# Changes to a nanobody against an Acidobacteriota methyltransferase

The target was a methyltransferase from an Acidobacteriota bacterium.

Target sequence: MNEKNGFTTPIRDLKIEAVLSRLHAAADAQEEEAELAARPSNLKNTQWGPDFLKDKMIPIHREQGAFLYLLARSIRAKTIIEFGTSHGLSTIYLAAAIRDNGTGGQVIGTEFVAEKMAHAQRNLEQSGLARFARIREGDARQTLRDLPDGIDMCLMDGFPPYSLEVFRLIAPRLRKGAIVVVDGTETLREPQADFLAYLTDPANGFRYTELSIGDGTGLAVKDA

Starting nanobody, numbered sequentially along the chain: QVKLQESGGGLVQPGGSLRLSCASSVPVSRLYYMGWYRQAPGKQRELVAGIRNRRRIRYADSVKGRFTISRDDAKNTVFLQMNSLTTEDTAVYYCNAIRIGIDEMTRYWGQGTQVTVSS

A model of the two together, with the target as the first chain:
């Protein structure tokens, strides 16, 4: 069989990697369409929000996915919260880590748009990872009010203006030493600036830094 | 507000090269997208090349292999290296950027720089 354009990850699972390859390719194609929509004939400010992002949210980059998997493996994560499941791309990386950790845990994902959630569920099924993830449909500001204690890790990759409000629901349930990952700290800084300020304020108990991966990646550890 | 300033245009012979620069008033790492568009007399403005984050680069088919877009975060500048120029590349070249704010995406344009390919 041909070996061209082989997609590999630290997961090293062909079934999972086939699904990830398709999802990354779809994300690349979707971003090209969005760039075309930004041409001169669309002259001025484009209003964006949850409805705009319905079809145009760009999933994490391949390197970010590998990073997430390895982080979750390194801390032997059992419970992971994901704000912004979308079509399940990051969810698959995190669920694979849960499977490989053997901790008996799960990813608790969130997705506002029912159609995206259904896609995510099918993608998890096709990758053999459905039993390692549970996606809550609806507004994360409501669906994340009932969370387990001792959360090991969370990924903040949803609609950025909601990030601080959503994180305030998650933060009390994070265990000491839990990892927080934030997507879009460079290109989506302004819409989540209050959340980033929260993470950098020493009074809130996090140690925070930013990495130049993807659209900017924030990394924090709960110190207290 | 993002201010974009193009430079590097001019007159060049067919087969020659030019390097365009687009300086940004804000860090280019904070911009969702930067791109180069061009408009020849009597034609619609068209995409030439675009760059999103450090890895997503796009080229129009007519310039693939001849043009290279790159980004220098330290200089807050995006470049367009144009090689093997032909008379069909004659146009005003515009820098474009998209910034994502709290609840809107805003597109910004530079004033343009003329590129003329002529013997």
């Amino acid at each position: 069989m041909n070996e061209k354009n082989g997609f590999t990850t630290p997961i090293r699972d062909l079934k999972i990697e086939a699904v990830l390859s398709r999802l990354h390719a779809a994300a690349d194609a979707q971003e090209e369409e969005a760039e075309l929509a930004a041409r001169p004939s669309n002259l001025k400010n484009t209003q964006w929000g949850p409805d705009f992002l319905k079809d145009k949210m760009i999933p994490i980059h391949r390197e970010q996915g590998a990073f997430l998997y390895l982080l979750a493996r390194s801390i032997r994560a059992k419970t992971i919260i994901e704000f912004g499941t979308s079509h399940g791309l990051s969810t698959i990386y995190l669920a694979a880590a849960i499977r490989d950790n053997g901790t008996g845990g799960q990813v608790i994902g969130t997705e506002f748009v029912a159609e995206k959630m259904a896609h995510a569920q099918r993608n998890l099924e096709q990758s053999g990872l459905a039993r390692f993830a549970r996606i809550r449909e609806g507004d994360a500001r409501q669906t994340l009010r009932d969370l387990p204690d001792g959360i090991d890790m969370c990924l903040m990759d949803g609609f950025p203006p909601y990030s601080l409000e959503v994180f305030r629901l998650i933060a009390p349930r994070l265990r000491k030493g839990a990892i927080v990952v934030v997507d879009g700290t460079e290109t989506l800084r302004e819409p989540q600036a209050d959340f980033l300020a929260y993470l950098t304020d020493p009074a809130n108990g996090f140690r925070y830094t930013e990495l130049s991966i993807g659209d900017g990646t924030g990394l924090a550890v709960k110190d207290a | 507000q993002v201010k974009l300033q193009e430079s590097g245009g001019g007159l060049v012979q067919p087969g020659g090269s030019l390097r365009l620069s687009c300086a940004s008033s804000v860090p280019v790492s904070r911009l969702y997208y930067m791109g180069w568009y061009r408009q020849a007399p009597g034609k619609q403005r068209e995409l030439v090349a675009g760059i999103r984050n450090r890895r997503r680069i796009r080229y129009a088919d007519s310039v693939k292999g001849r043009f290279t877009i790159s980004r220098d975060d330290a200089k807050n500048t995006v470049f367009l290296q144009m090689n093997s120029l032909t008379t069909e590349d004659t146009a005003v070249y515009y820098c474009n950027a998209i910034r994502i704010g709290i609840d809107e995406m805003t597109r910004y344009w530079g004033q343009g720089t003329q590129v003329t390919v002529s013997s």

All structures and effects described here came from computational predictions assessed at the binding interface, and none was measured.

Round 1. R54F in CDR2 and R107M in CDR3 gave a predicted loss against the starting design, our first reference. R54 had formed a salt bridge with the target's E186, while phenylalanine found no lasting partner. M107 traded arginine's hydrogen bond to target A38 for a backbone bond to T46. Removing positive charge from this acidic site may have been costly.

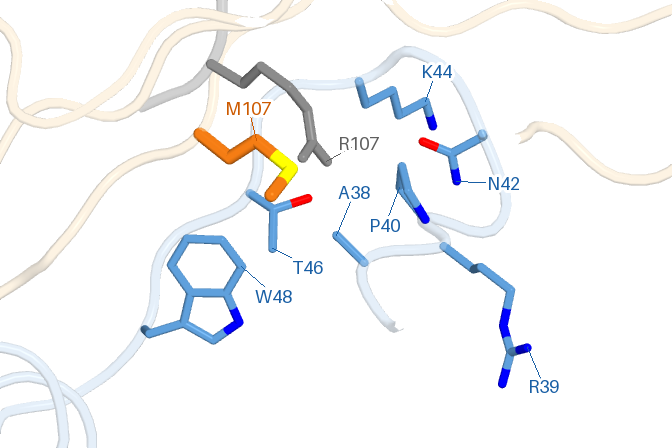
R107M near target A38 and T46, with the old side chain gray, the new one orange and target residues blue. Only one of the repeated predictions is pictured each time, with dashes for its possible hydrogen bonds; the text counts only contacts that most of the models share.

Round 2. R58F in CDR2 with E104G in CDR3 was predicted to be beneficial, and became the reference. R58 gave up salt bridges to the target's helical E32 and E35, and F58 lay against E31 and E32, plausibly using their nonpolar stems. Position 104 remained marginal to the interface, though glycine removed a negative charge. Either change could have been responsible.

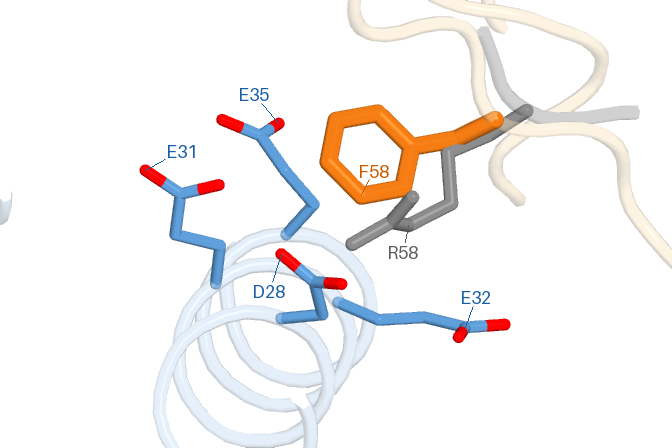
R58F beside target D28, E31, E32 and E35.

Round 3. Two CDR3 changes, R99K and I102V, brought a predicted gain and were carried forward. R99 had only grazed the target's E190 in the reference, whereas K99 formed a salt bridge with it. Residue 102 moved its contact from target P191 to E190. The shorter side chains may have fitted this loop better.

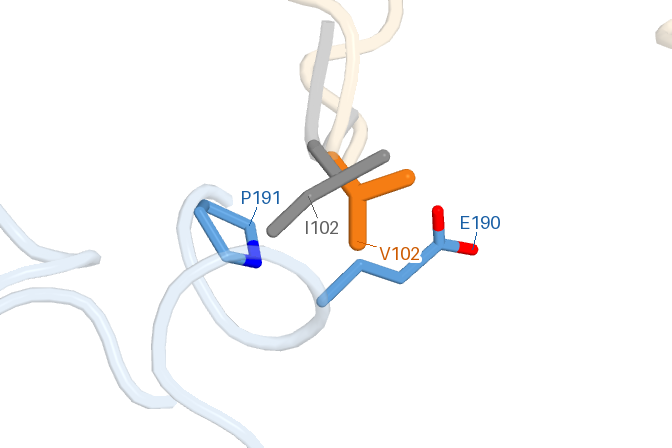
I102V beside target E190 and P191.

Round 4. G101E and R107Y, both in CDR3, were predicted to be harmful. R107 had by now formed a salt bridge with the target's E35, which tyrosine abandoned for L43, K44 and N45. E101 made little contact but put a negative charge near target E190. Both changes plausibly weakened the charge match.

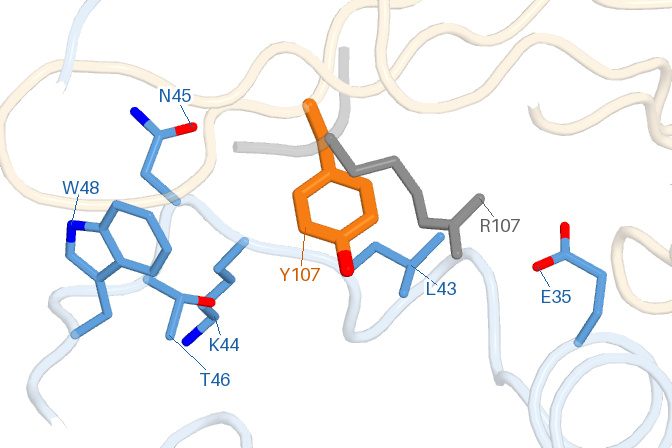
R107Y with target E35 and L43 through T46.

Round 5. A predicted loss followed Y32I in CDR1 and T106G in CDR3. Y32 had hydrogen-bonded to the target's E31 and rested against I58; isoleucine, shorter and without a hydroxyl, met T187 instead. Glycine gave up threonine's contact with target T46 and may have loosened the loop.

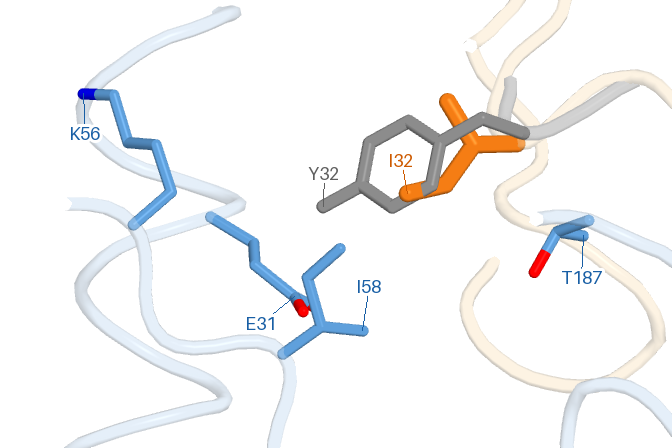
Y32I among target E31, K56, I58 and T187.

Round 6. L31I and Y32Q in CDR1 were predicted to be strongly deleterious. Residue 31 only skimmed the target's T187, before and after. Glutamine, although able to hydrogen-bond, kept neither of tyrosine's contacts with target E31 and I58, suggesting that polarity alone was insufficient there.

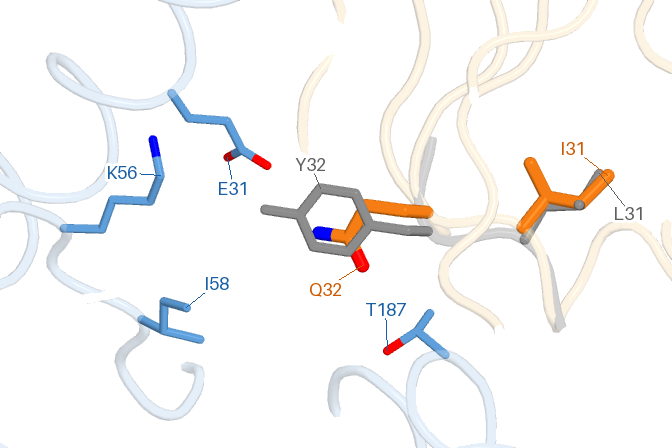
Y32Q and L31I near target E31, K56, I58 and T187.

Round 7. Pairing R54W in CDR2 with Y108K in CDR3 produced a predicted loss. Tryptophan lay against the target's H61, I213 and G214 and hydrogen-bonded to E63, but the E186 salt bridge was gone. K108 lost tyrosine's contact with target N45. The broader aromatic contact apparently could not compensate.

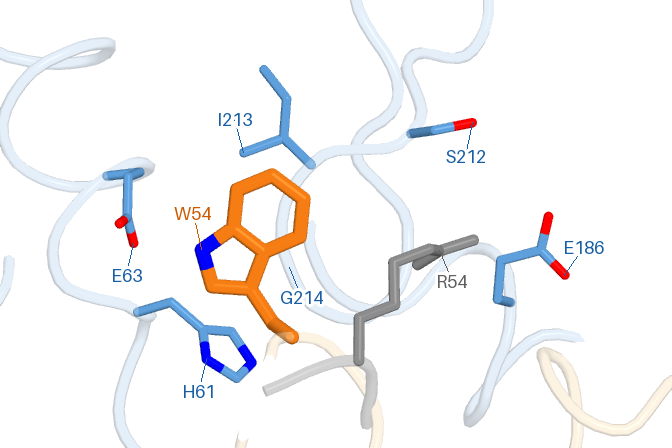
R54W among target H61, E63, E186, I213 and G214.

Round 8. L31I returned, now with R52S in CDR2, and the pair was predicted to be harmful. Residue 31 stayed peripheral. Serine replaced arginine's salt bridges to the target's E31 and D215 with a hydrogen bond to E31, probably a poorer match for these acids. The binder's Y32 also lost its contacts.

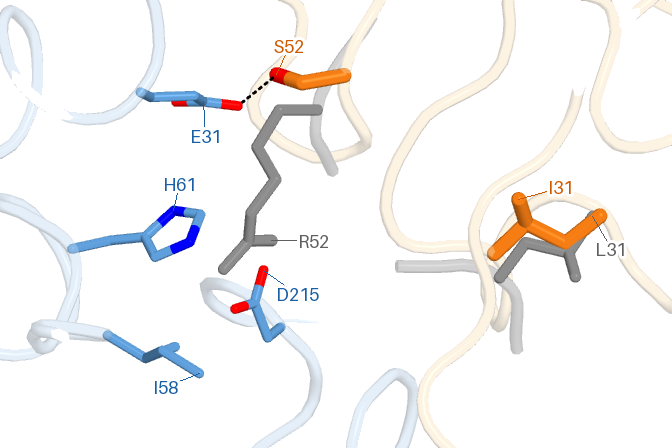
R52S and L31I, with target E31, I58, H61 and D215.

Round 9. R56P in CDR2 and I98L in CDR3 were predicted to be helpful, giving a new reference. Proline stayed against the target's D28 without arginine's salt bridges to D28 and E31, and the binder's R52 lost its bridges too. However, L98 reached target W48, and the binder's N53 and R55 gained hydrogen bonds to target E186 and H61. Hydrophobic contact with W48, a stiffer CDR2, or both may have outweighed the lost charge pairs.

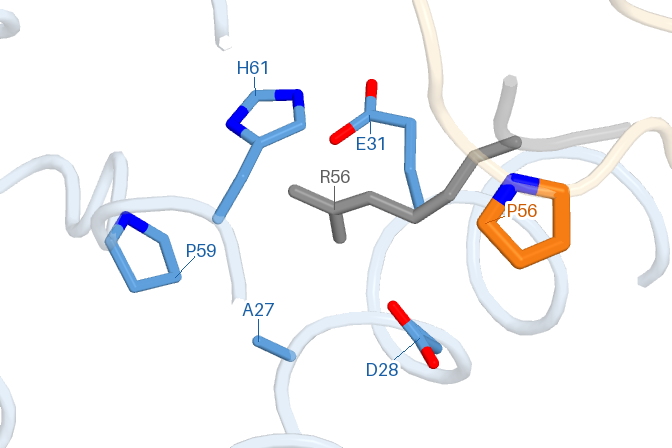
R56P near target D28, E31, P59 and H61.

Round 10. The prediction for R55H in CDR2 with R107Q in CDR3 was a loss. R55 had hydrogen-bonded to the target's P59 backbone and H61 and formed a salt bridge with D215; histidine maintained none of this. Q107 kept the backbone bond to target T46 but lost the E35 bridge. Arginine's reach and charge probably suited both places.

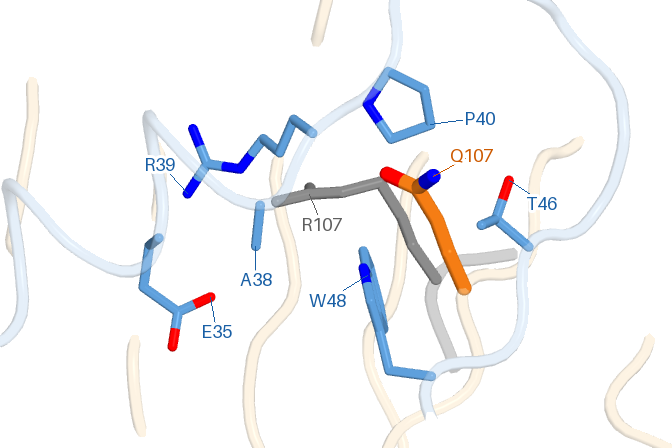
R107Q with target E35, P40, T46 and W48.

Round 11. V28I and S29T in CDR1 were predicted to be neutral, so the reference stayed. Residue 28 had no consistent partner in either form, and residue 29 only brushed the target's E186 and T187. An extra methyl group apiece apparently mattered little at this edge.

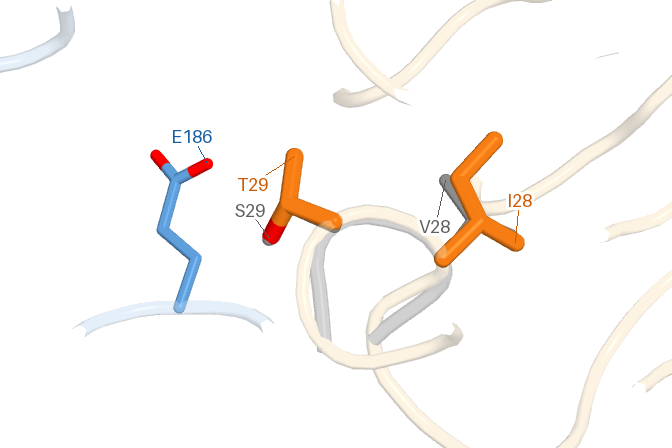
S29T and V28I near target E186.

Round 12. Y32F in CDR1 and Y108I in CDR3 led to a predicted loss. Tyrosine 32 had nestled against the target's E31, K56 and I58, but phenylalanine merely grazed T187. The hydroxyl may have helped position the ring, even without a hydrogen bond in this reference. I108 also retained little of the contact with target N45.

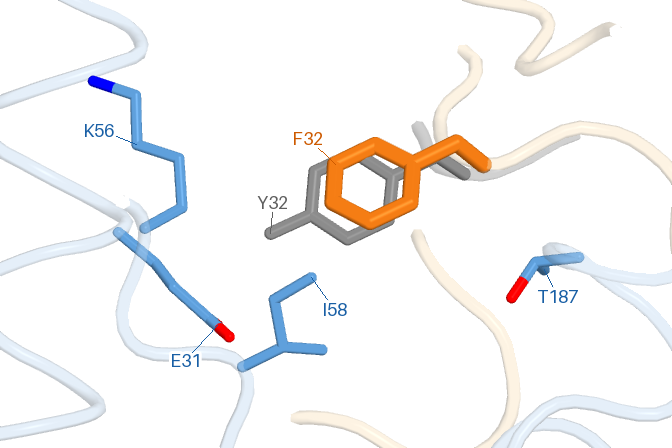
Y32F among target E31, K56, I58 and T187.

Round 13. S29Y in CDR1 with R52F in CDR2 was predicted to be deleterious. Y29 gained contact with the target's E186, while residue 52 switched from E31 to E33. The binder's Y32 left target K56 and I58, and its Y33 left E35. The new rings may have disturbed how the loops sat against the helix.

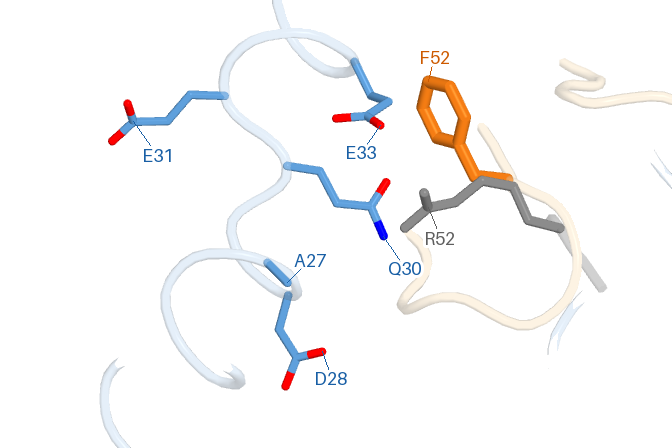
R52F near target D28, E31 and E33.

Round 14. With L31Y in CDR1 and I100L in CDR3 came a large predicted loss. Residue 31 still hardly met the target, and L100 touched the target's L53 and L188 just as isoleucine had. These contacts did not explain the outcome, although the framework residues Q44 and L47 came away from target R39 and L36.

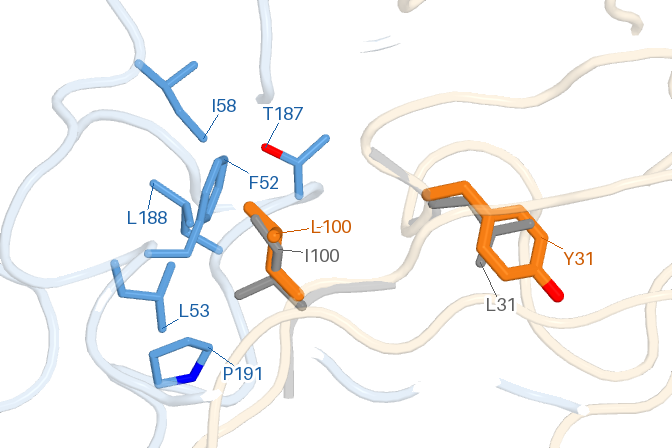
I100L and L31Y, with target L53, T187 and L188.

Round 15. R55N in CDR2 and I100S in CDR3 were predicted to be harmful. Asparagine, like histidine earlier, lost arginine's links to the target's P59, H61 and D215. Serine hydrogen-bonded to the backbone of target T187 and stayed against L188, but left L53. A small polar group probably filled this hydrophobic patch poorly.

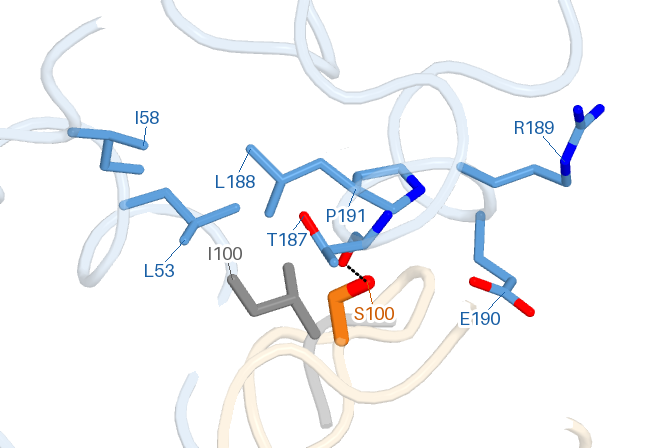
I100S among target L53, T187, L188 and P191.

Round 16. P56M in CDR2 together with M105G in CDR3 meant a predicted loss. M56 added the target's E31 to the existing D28 contact. Glycine removed the side chain lying against target W48, F52 and K56, and its backbone bonded to T46 instead of W48. The nanobody's overall placement also changed, perhaps because methionine 105 had anchored it.

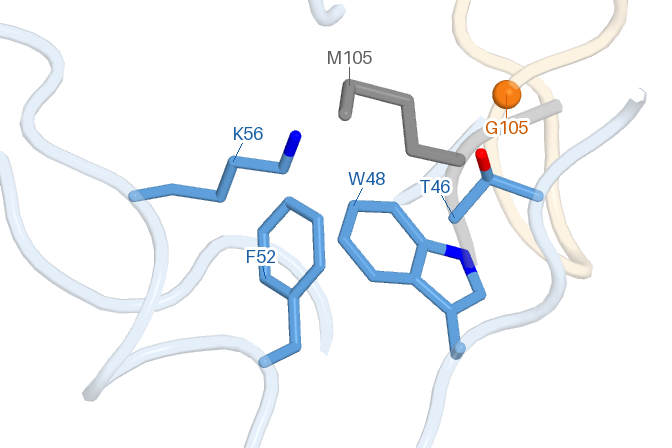
M105G with target T46, W48, F52 and K56.

Round 17. R30N in CDR1 and G104S in CDR3 were predicted to be deleterious. Asparagine removed a positive charge close to the target's R189, but also gave up arginine's contacts with E186 and R189. S104 gained a hydrogen bond to target Q47 where glycine had made little contact. The lost contacts or a less flexible CDR3 may have offset those benefits.

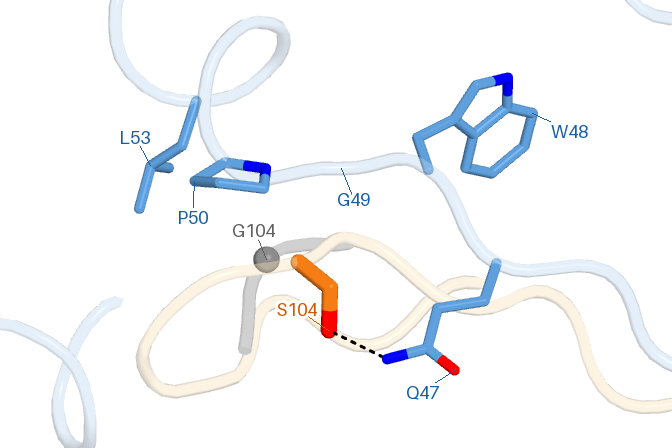
G104S beside target Q47, W48 and L53.

The best design overall was the reference from round 9, carrying R56P, R58F, I98L, R99K, I102V and E104G. It showed a large predicted gain over the start, with a confidently modelled interface.

Final sequence: QVKLQESGGGLVQPGGSLRLSCASSVPVSRLYYMGWYRQAPGKQRELVAGIRNRRPIFYADSVKGRFTISRDDAKNTVFLQMNSLTTEDTAVYYCNALKIGVDGMTRYWGQGTQVTVSS

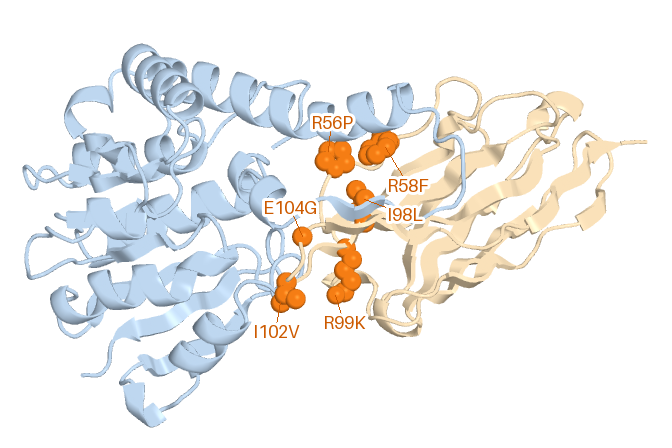
The final complex, with the target pale blue, the binder pale orange and side chains that differ from the start as orange spheres.

What did this target want? Because changes came in pairs, individual preferences remained inferences. The predictions favored long, positive binder side chains at particular target acids: R54 at E186, R55 at D215, K99 at E190 and R107 at E35. They also favored keeping R30 and R52. Yet along the target's helix from D28 to E35, the uncharged P56 and F58 replaced arginines in improved designs.

On the target's hydrophobic surface, the predictions favored the binder's L98 against W48, M105 against W48 and F52, and I100 against L53 and L188. Small residues suited binder positions 102 and 104, and backbone bonds to the target's T46–W48 strand supported CDR3. Tyrosine was favored at binder position 32, against target E31, K56 and I58, and at 108, against N45. The framework's Y37, L47 and W109 added contacts with target E35, L36 and P40.

The predictions argued against replacing Y32, neutralizing the favored arginines, placing an acid near target E190 or stripping the side chain from M105. They also counseled caution at L31, since every design that altered it fared worse despite its slight contact with the target.